User: The target is a DUF1795 domain-containing protein from a Deltaproteobacteria bacterium, and the starting design is a 90-residue minibinder.

Target: MVALALALLIAFPNTKATLELPDGWKQLERPTLVAAYESPGGALLAVTRTQVPNSDAWRTKKRDTYVAEVARGALASAKGAKETARKLGDANGVPTLDLELRRPDGSIIVLRYLLFRTYALALAIELPKGTDVSRAHAIARSFAPPKPE

Starting binder: MSEELKEDGISKKKPVNTVFAQPKSDPDTLRVFFVFKNDDGTYELRIYTVDAKEFDLFSLKKLKLIEKKNFKTLDEAIKFIWDYIEKENK

Computed backbone of the complex, before any changes:
Amino acid sequence: MVALALALLIAFPNTKATLELPDGWKQLERPTLVAAYESPGGALLAVTRTQVPNSDAWRTKKRDTYVAEVARGALASAKGAKETARKLGDANGVPTLDLELRRPDGSIIVLRYLLFRTYALALAIELPKGTDVSRAHAIARSFAPPKPE
Amino acid sequence: MSEELKEDGISKKKPVNTVFAQPKSDPDTLRVFFVFKNDDGTYELRIYTVDAKEFDLFSLKKLKLIEKKNFKTLDEAIKFIWDYIEKENK
């Protein structure tokens, strides 16, 4: 159907990532976040950036340890939450970590990390209870570096 | 309570680096690290603490500043953060 292409392509300056948001999400001004958005249904989306310590041993031999520490920090920041899904993957040549966390109150946090060689970008989508989690995963999957030429 | 981040020249800037860490020595808390680039090309690290149950990614109200430190380079600030985390996780 013709009217379904209402997503906004958002590019993040000084990064290599883009994001496709459905129509109706509005930008929030949050000074400590790279970007923040709110859906009409009250879902919240945030993007943050972190640097990896500059060491080849850290990036090559200790990446699994780094990924584990990132996931542990994410779980700690959602205290009371339970990790219900974890997937390592690749987006256009960049390793990814996707997480789903579920809180006892029924709210859900969908996370996607893009693990660039020297830094990581993290996308977090916080959903109120009763929200369709599959749509949040679709948004998270759109958070990716550009395809190689 | 006035512990939310206040508007100033540094706090209006977006951080160039953000880290969240749960110290193993104090697992009910969360440490939040922000690195800001200053106008003179140096870097300011701010370290906050918060009860993990009170943390809200979209609101800084509950963060309590525990340390500020300046560095000449971003690499020095990042190393300090990860050394800090490793020390708290021993």
């Amino acid at each position: 159907m013709v009217a379904l292409a209402l997503a906004l392509l958002i590019a993040f300056p000084n990064t290599k990532a883009t994001l496709e948001l459905p129509d109706g999400w509005k930008q929030l001004e949050r000074p400590t976040l790279v970007a923040a958005y709110e859906s009409p249904g009250g879902a919240l989306l945030a993007v943050t950036r972190t640097q990896v310590p500059n060491s080849d041993a850290w990036r090559t031999k200790k990446r699994d340890t780094y990924v584990a520490e990132v996931a542990r920090g994410a779980l700690a920041s959602a205290k009371g939450a339970k990790e219900t899904a974890r997937k390592l993957g690749d987006a256009n040549g960049v390793p990814t970590l996707d997480l789903e966390l579920r809180r006892p109150d029924g709210s859900i946090i969908v996370l996607r990390y893009l693990l660039f060689r020297t830094y990581a970008l993290a996308l977090a989508i916080e959903l109120p209870k009763g929200t369709d989690v599959s749509r949040a995963h679709a948004i998270a999957r759109s958070f990716a570096p550009p395809k190689p030429e | 309570m006035s512990e939310e981040l206040k508007e100033d020249g540094i706090s209006k800037k977006k951080p160039v680096n953000t880290v969240f860490a749960q110290p193993k020595s104090d697992p009910d808390t969360l440490r939040v690290f922000f690195v800001f680039k200053n106008d003179d090309g140096t870097y300011e690290l701010r370290i906050y603490t918060v009860d993990a149950k009170e943390f809200d990614l979209f609101s800084l109200k509950k963060l309590k500043l525990i340390e500020k430190k300046n560095f000449k380079t971003l690499d020095e600030a990042i190393k300090f953060i990860w050394d800090y985390i490793e020390k708290e996780n021993k």

What does the site look like?

Model: On the target, a strand carrying Arg49, Thr50 and Gln51 offers backbone hydrogen bonds. Nearby, the loop around Thr32 and Leu33 forms a largely hydrophobic patch with Leu44, Leu45 and Ala46, while a helix presents Arg72, Ala76 and Ser77. All structures and outcomes here are computed predictions, with no binding measurements behind them.

Each variant makes one swap in the reference, meaning the best binder so far, and is compared with it.

User: Would you expect Pro27 to Lys to destabilise the binder–target complex?

Model: No, predicted stability stays about the same, so the reference is unchanged. This loop proline has no steady contact with the target. Lysine puts a positive charge near the target's Arg72, which loses a hydrogen bond from binder Gln22 and its packing with binder Lys24, apparently at little cost.

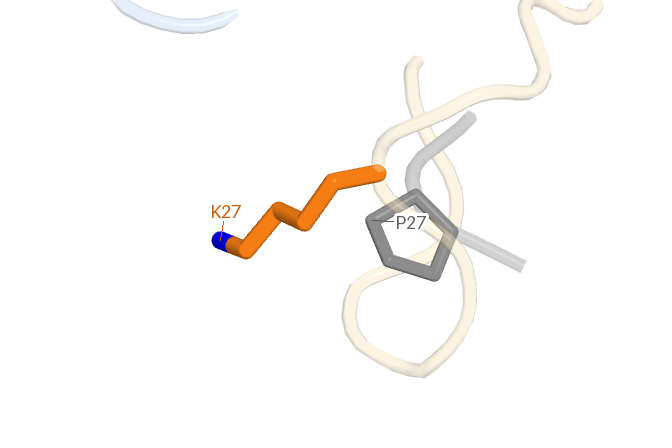
Pro27 to Lys, with the old side chain gray and the new one orange; target residues are blue in close-ups, but none is near enough to appear here. Only one of the repeated predictions is pictured each time, with dashes for its possible hydrogen bonds; some don't hold up in repeat predictions, and the text doesn't count them.

User: Does Leu57 to Ile leave binding intact?

Model: Yes, and it improves predicted binding, making this variant the reference. Both side chains rest against the target's Leu33 and Ala46 from a binder loop. The gains lie elsewhere: binder Ile78 meets target Val52 and Pro53, and binder Asn89 hydrogen-bonds to target Glu69. Isoleucine's different branching may subtly reseat the binder.

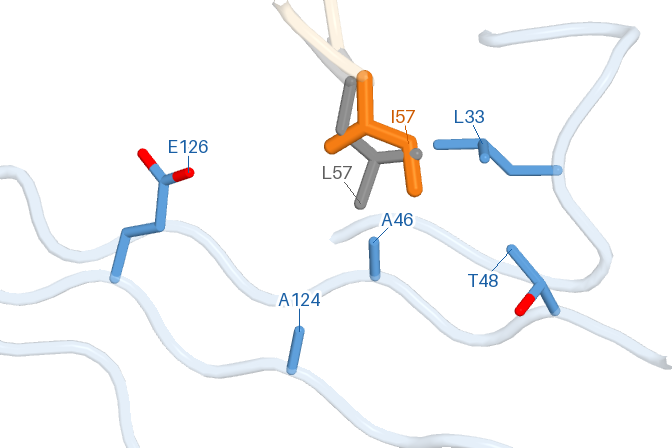
Leu57 to Ile, with target Leu33, Ala46, Thr48, Ala124 and Glu126.

User: Statement: Val16 to Ile would impair recognition of the target. True?

Model: True, recognition is predicted to suffer, so valine stays. From the binder's first strand, it only grazes the target's Arg49 and Gln51, and isoleucine grazes Arg49 alone. Such faint contacts don't explain the drop.

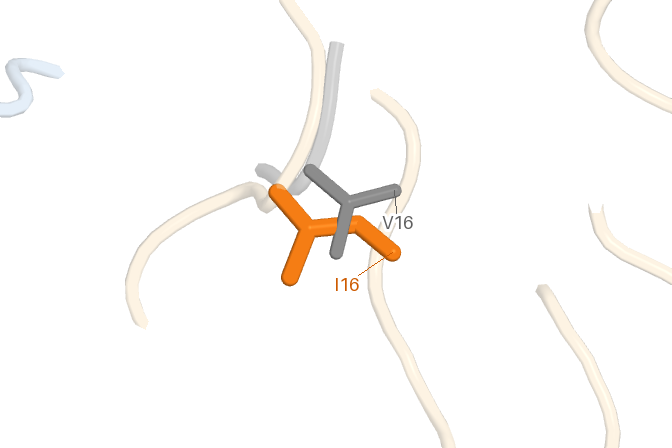
Val16 to Ile, with no target residue close enough to draw.

User: Classify the effect of Ile78 to Val on interface affinity: enhancing, neutral, or detrimental?

Model: Enhancing, by prediction, and the swap is carried forward. In the binder's second helix, isoleucine lies against the target's Gln51, Val52 and Pro53, and valine keeps Gln51 and Pro53. Binder Lys14 and Phe20 now pack against target Val34 and Gly73 respectively, and binder Asp75 hydrogen-bonds to target Asn54. A smaller hydrophobic side chain may let the helix settle closer.

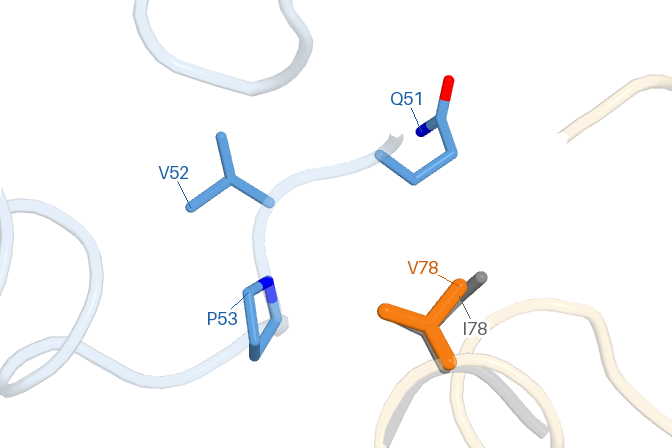
Ile78 to Val, beside target Gln51, Val52 and Pro53.

User: I only have budget for variants that improve binding. Does Phe34 to Leu qualify?

Model: It doesn't; predicted binding falls sharply. Phenylalanine, on the binder's second strand, presses against the target's Thr32. With leucine, the binder cannot be placed reliably, so there are no new contacts to read. The broad, flat ring may provide support that leucine cannot.

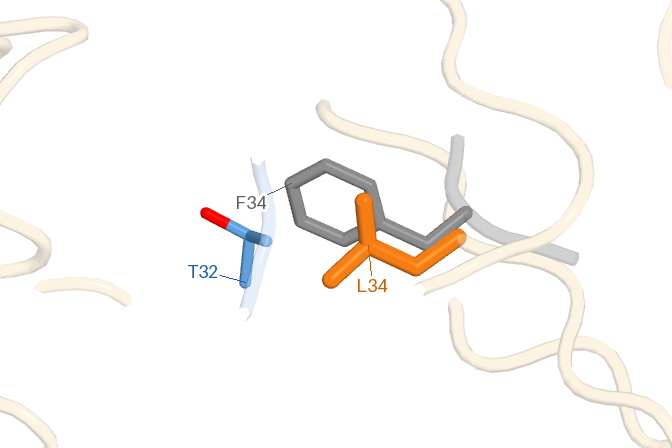
Phe34 to Leu, next to target Thr32.

User: Would you expect Pro15 to Ile to destabilise the complex?

Model: No, the complex is predicted to be stabilised, and this becomes the reference. Proline, in the first strand, touches only the target's Thr32, whereas isoleucine also reaches Leu33. Binder Ile10 picks up target Pro31, though binder Lys14 loses its hydrogen bond to the target's Leu33 backbone and its contact with Val34. Fuller hydrophobic coverage of the target loop plausibly outweighs those losses.

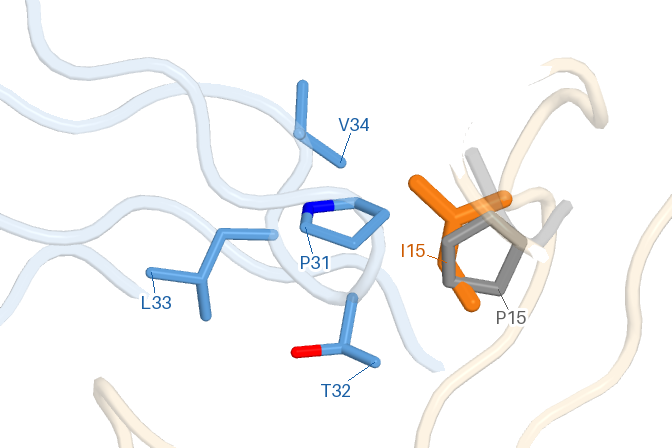
Pro15 to Ile, with target Pro31, Thr32, Leu33 and Val34.

User: Does Leu60 to Phe leave binding intact?

Model: No, it impairs modelled binding, so leucine stays. Either residue touches the target's Thr32 from this loop. With phenylalanine, however, binder Asp56 sits near the like-charged target Glu126, and binder Leu74 and Ile85 come away from target Gln51 and Glu69 respectively. The larger ring may tilt the binder.

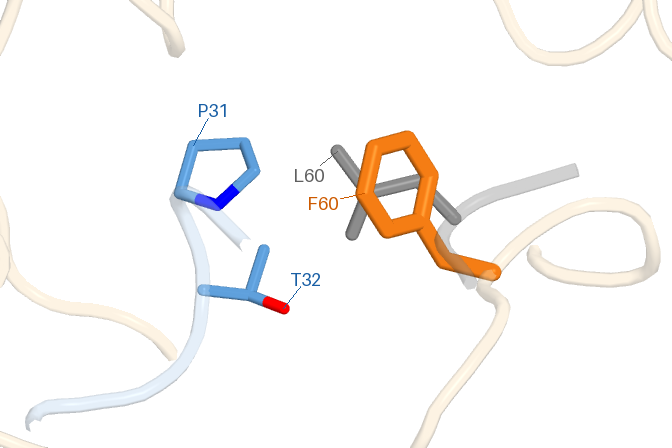
Leu60 to Phe, near target Pro31 and Thr32.

User: Statement: Asn89 to Leu would impair recognition of the target. True?

Model: True, computed recognition is poorer. At the end of the second helix, asparagine only brushes the target's Glu69 and Arg72 in the current reference, and leucine finds no steady partner. Binder Gln22 also loses its hydrogen bonds to target Arg72, and binder Phe20 leaves target Gly73. A neutral amide may suit these charged surroundings better.

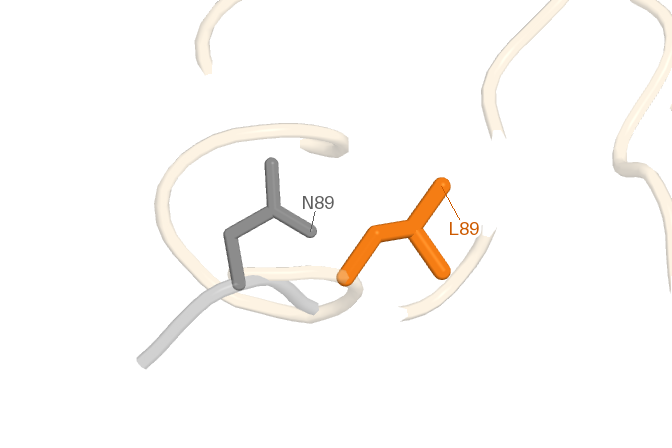
Asn89 to Leu, with the old binder laid onto the new pose and no target residue near enough to draw.

User: Is Asn17 to His enhancing, neutral, or detrimental for interface affinity?

Model: Strongly detrimental, according to the prediction. This first-strand asparagine hydrogen-bonds to the backbone of the target's Gln51, while the histidine variant yields no dependable arrangement of the complex. Histidine can form hydrogen bonds too, but its ring probably cannot match the amide's geometry so close to the target backbone.

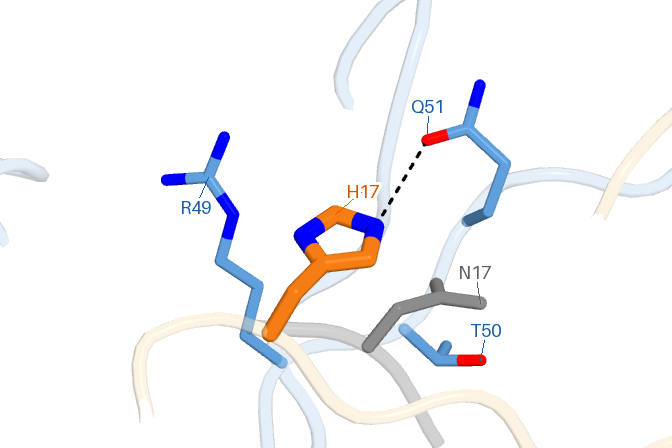
Asn17 to His, alongside target Arg49, Thr50 and Gln51.

User: My budget only covers improved binding. Does Thr18 to Leu qualify?

Model: It doesn't; expected binding goes down steeply. Here the first strand's backbone hydrogen-bonds to the target's Arg49 backbone and to Thr50. Leucine keeps those bonds and adds packing against target Thr48. Meanwhile, binder Lys53 meets target Lys79, and binder Asp56 nears target Glu126. These like-charge approaches may hurt, as may losing threonine's strand-favoring branched shape, but the contacts don't fully explain so large a fall.

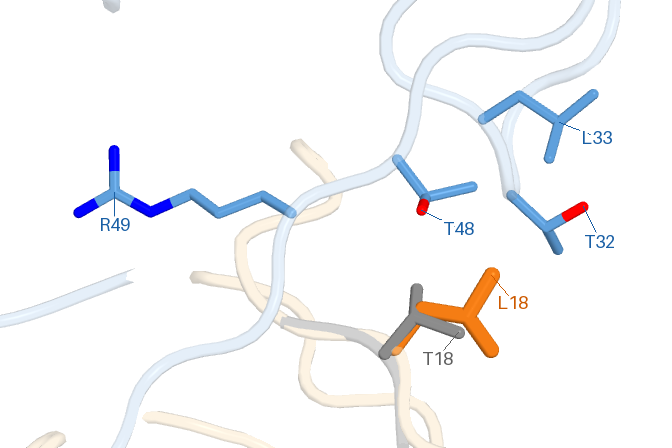
Thr18 to Leu, with target Thr32, Leu33, Thr48 and Arg49.

User: Would you expect Asp75 to Thr to destabilise the complex?

Model: Yes, the predicted destabilisation is large. Aspartate, in the second helix, sits against the target's Asn54 and hydrogen-bonds to it, while threonine makes no lasting contact. Binder Phe20 also loses target Gly73, binder Gln22 loses its bonds to target Arg72, and binder Asp56 approaches target Glu126. The carboxylate seems to anchor this end of the helix.

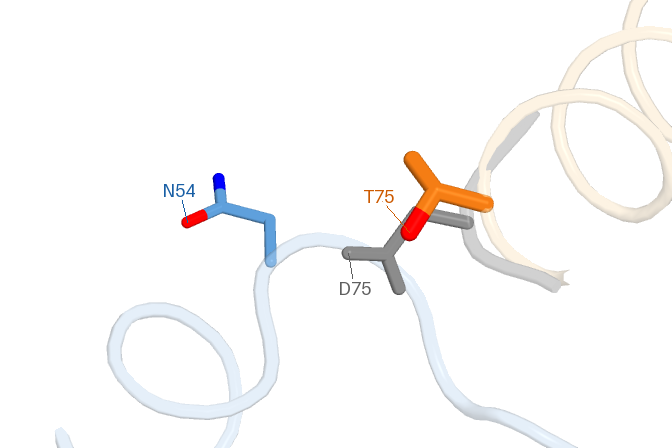
Asp75 to Thr, beside target Asn54.

User: Does Gln22 to Lys leave binding intact?

Model: No, predicted binding weakens. This loop glutamine hydrogen-bonds to the target's Arg72 through both backbone and side chain, and leans on Ala76. Lysine keeps only the Ala76 contact, probably because a positive amine is a poor partner for arginine. Binder Lys14 gains a hydrogen bond to target Asn14, but binder Phe20 loses target Gly73, and binder Leu30 loses target Ala76 and Ser77.

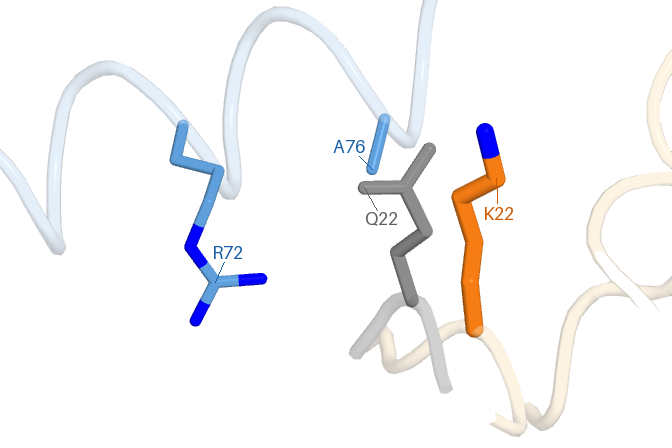
Gln22 to Lys, with target Arg72 and Ala76.

User: Statement: Ile15 to Trp would impair recognition of the target. True?

Model: True, and severely so in the prediction. Tryptophan keeps isoleucine's contacts with the target's Thr32 and Leu33 and extends to Val34 and Arg49, while binder Asn17 gains packing against target Thr50. Yet binder Phe20, Leu60 and Trp82 part from target Gly73, Thr32 and Glu69 respectively. The bulky ring may gain local contact by levering other regions apart.

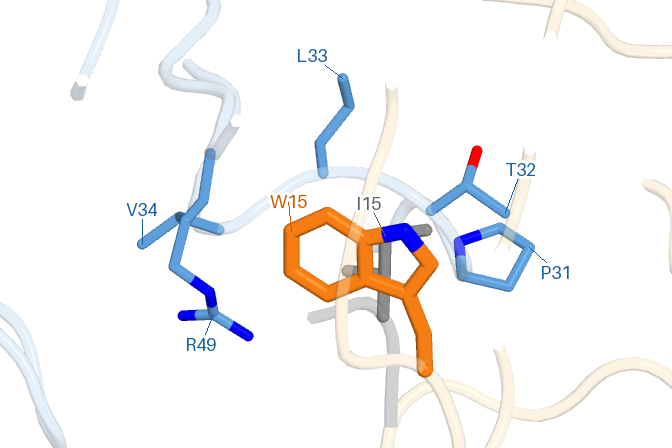
Ile15 to Trp, among target Pro31, Thr32, Leu33, Val34 and Arg49.

User: Classify the effect of Val78 to Asn on affinity: enhancing, neutral, or detrimental?

Model: Detrimental, as modelled, so valine stays. Asparagine keeps the target's Gln51 but loses Pro53, whose nonpolar ring presumably prefers valine's methyl groups to an amide. Binder Phe20 slips off target Gly73, binder Gln22 stops hydrogen-bonding to target Arg72, and binder Asp56 draws near target Glu126.

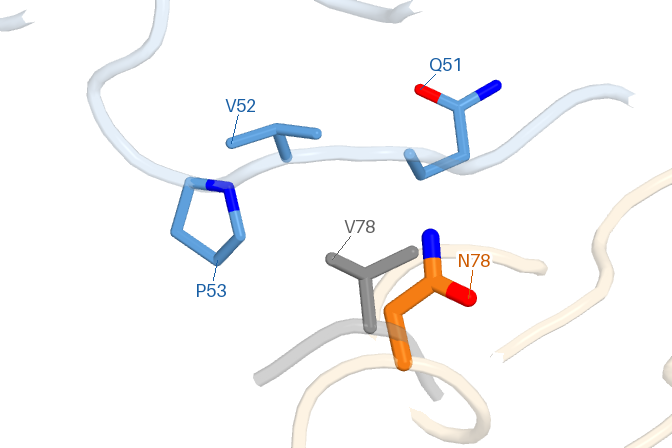
Val78 to Asn, beside target Gln51, Val52 and Pro53.

User: I can only fund variants that improve binding. Does Phe34 to Gln qualify?

Model: It doesn't; computed binding drops a long way. Phenylalanine covers the target's Thr32, whereas glutamine leaves the binder's position on the target uncertain. A flexible, polar side chain appears to be a poor substitute for the ring.

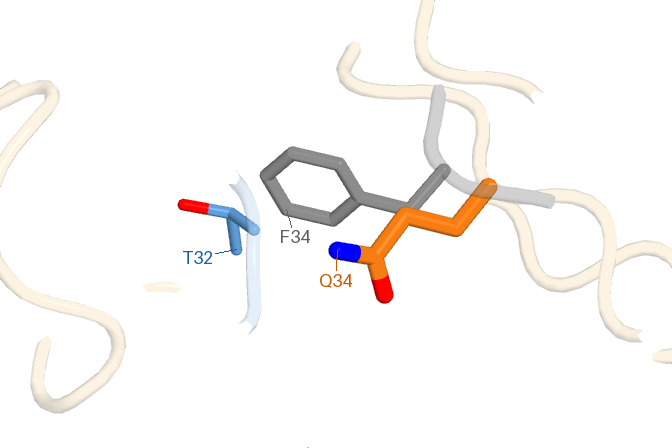
Phe34 to Gln, next to target Thr32.

User: Would you expect Asn89 to Asp to destabilise the complex?

Model: Yes, the complex is predicted to be less stable. Asparagine's light touch on the target's Glu69 and Arg72 disappears. Binder Gln22 loses a hydrogen bond to that arginine, and binder Phe20 and Trp82 lose target Gly73 and Tyr66 respectively. Repulsion from Glu69 could contribute, but since leucine also does worse, the broader inference is a preference for an uncharged polar group.

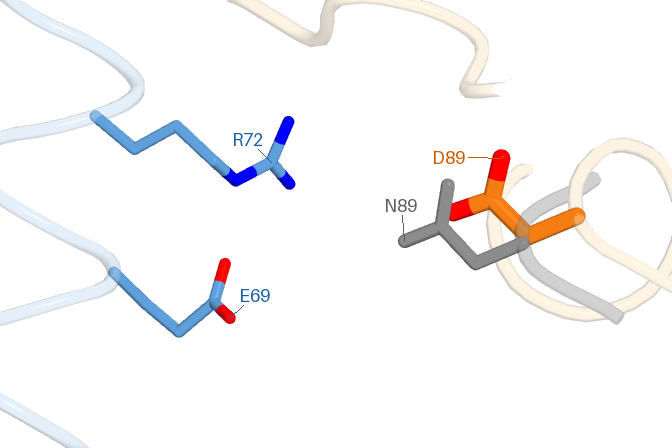
Asn89 to Asp, with target Glu69 and Arg72.

User: Does Phe34 to Tyr leave binding intact?

Model: Yes, predicted binding is essentially untouched, and the reference keeps phenylalanine. Tyrosine likewise rests on the target's Thr32. Binder Phe58 gains target Ala36, while binder Phe20 loses target Gly73 and binder Gln22 loses its bonds to target Arg72. Set beside leucine and glutamine, this suggests that the aromatic ring is what matters.

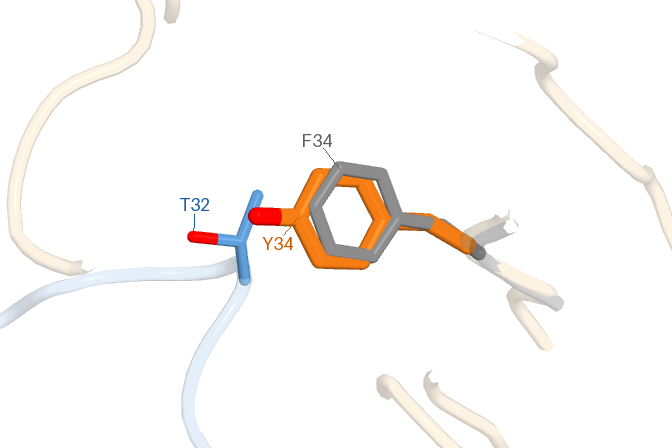
Phe34 to Tyr, next to target Thr32.

User: Statement: Phe36 to Met would impair recognition of the target. True?

Model: True, predicted recognition is much worse. This second-strand phenylalanine only skims the target's Pro31 and Thr32, and methionine holds neither steadily. Binder Ile10 also loses target Pro31, and binder Ile15 loses target Leu33. The ring may matter mainly by bracing other binder residues against the target loop.

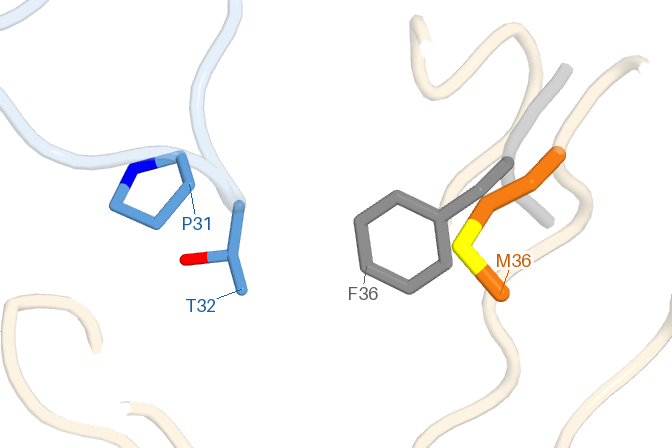
Phe36 to Met, near target Pro31 and Thr32.

User: For interface affinity, is Phe34 to Ile enhancing, neutral, or detrimental?

Model: It is predicted to be highly detrimental. In place of phenylalanine's packing against the target's Thr32, there is no trustworthy model of the complex. Isoleucine is hydrophobic and suits strands, so those properties seem insufficient without a ring.

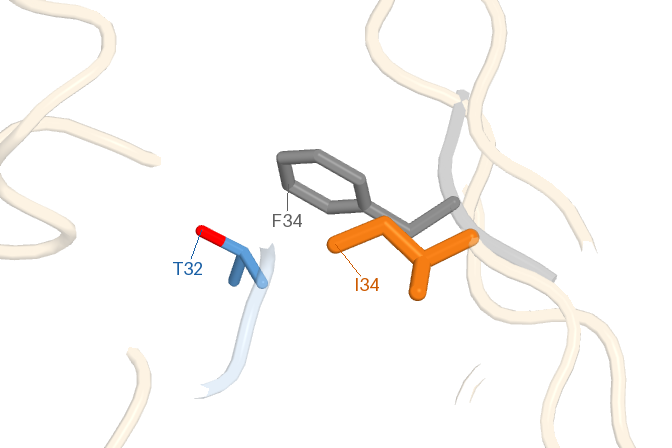
Phe34 to Ile, next to target Thr32.

User: Which design is best overall?

Model: The one combining Leu57 to Ile, Ile78 to Val and Pro15 to Ile. It is predicted to be far better than the start, with a confidently modelled interface.

Final binder: MSEELKEDGISKKKIVNTVFAQPKSDPDTLRVFFVFKNDDGTYELRIYTVDAKEFDIFSLKKLKLIEKKNFKTLDEAVKFIWDYIEKENK

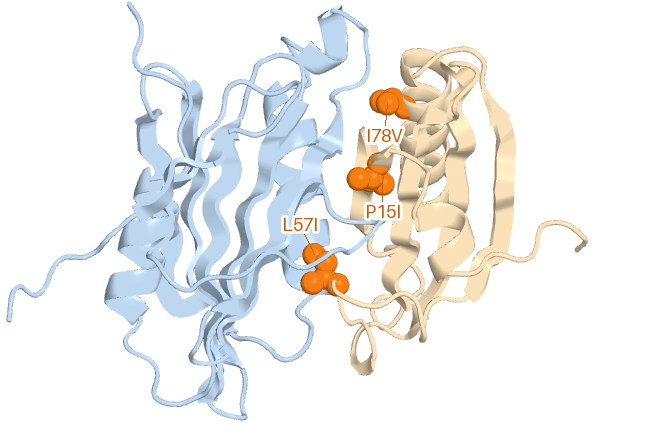
The whole final complex, with the target pale blue, the binder pale orange and the side chains that differ from the start as orange spheres.

User: What does this target want from a binder?

Model: The predictions favor a binder strand paired with the target's Arg49 to Gln51, keeping binder Asn17 and Thr18 rather than bulkier replacements.

Around the target's Thr32 and Leu33, they favor closely fitted hydrophobic residues in the binder: isoleucine at 15 and 57, leucine at 60, phenylalanine or tyrosine at 34, and Phe36 as likely support. Binder Phe58 also covers this patch, though no swap tests it.

On the binder's second helix, they favor small, nonpolar Val78 against target Pro53, Asp75 bonding to target Asn54, and a neutral amide at 89. The target's helix is met by binder Gln22, which hydrogen-bonds to Arg72, and by the untested binder residues Phe20, Leu30 and Trp82.

They argue against removing the rings at binder positions 34 and 36, adding aromatic bulk at 15, 17 or 60, and replacing the polar partners of target Asn54 and Arg72. Extra local contact is a poor guide by itself, since both tryptophan at 15 and leucine at 18 touch more of the target yet are predicted to bind far worse.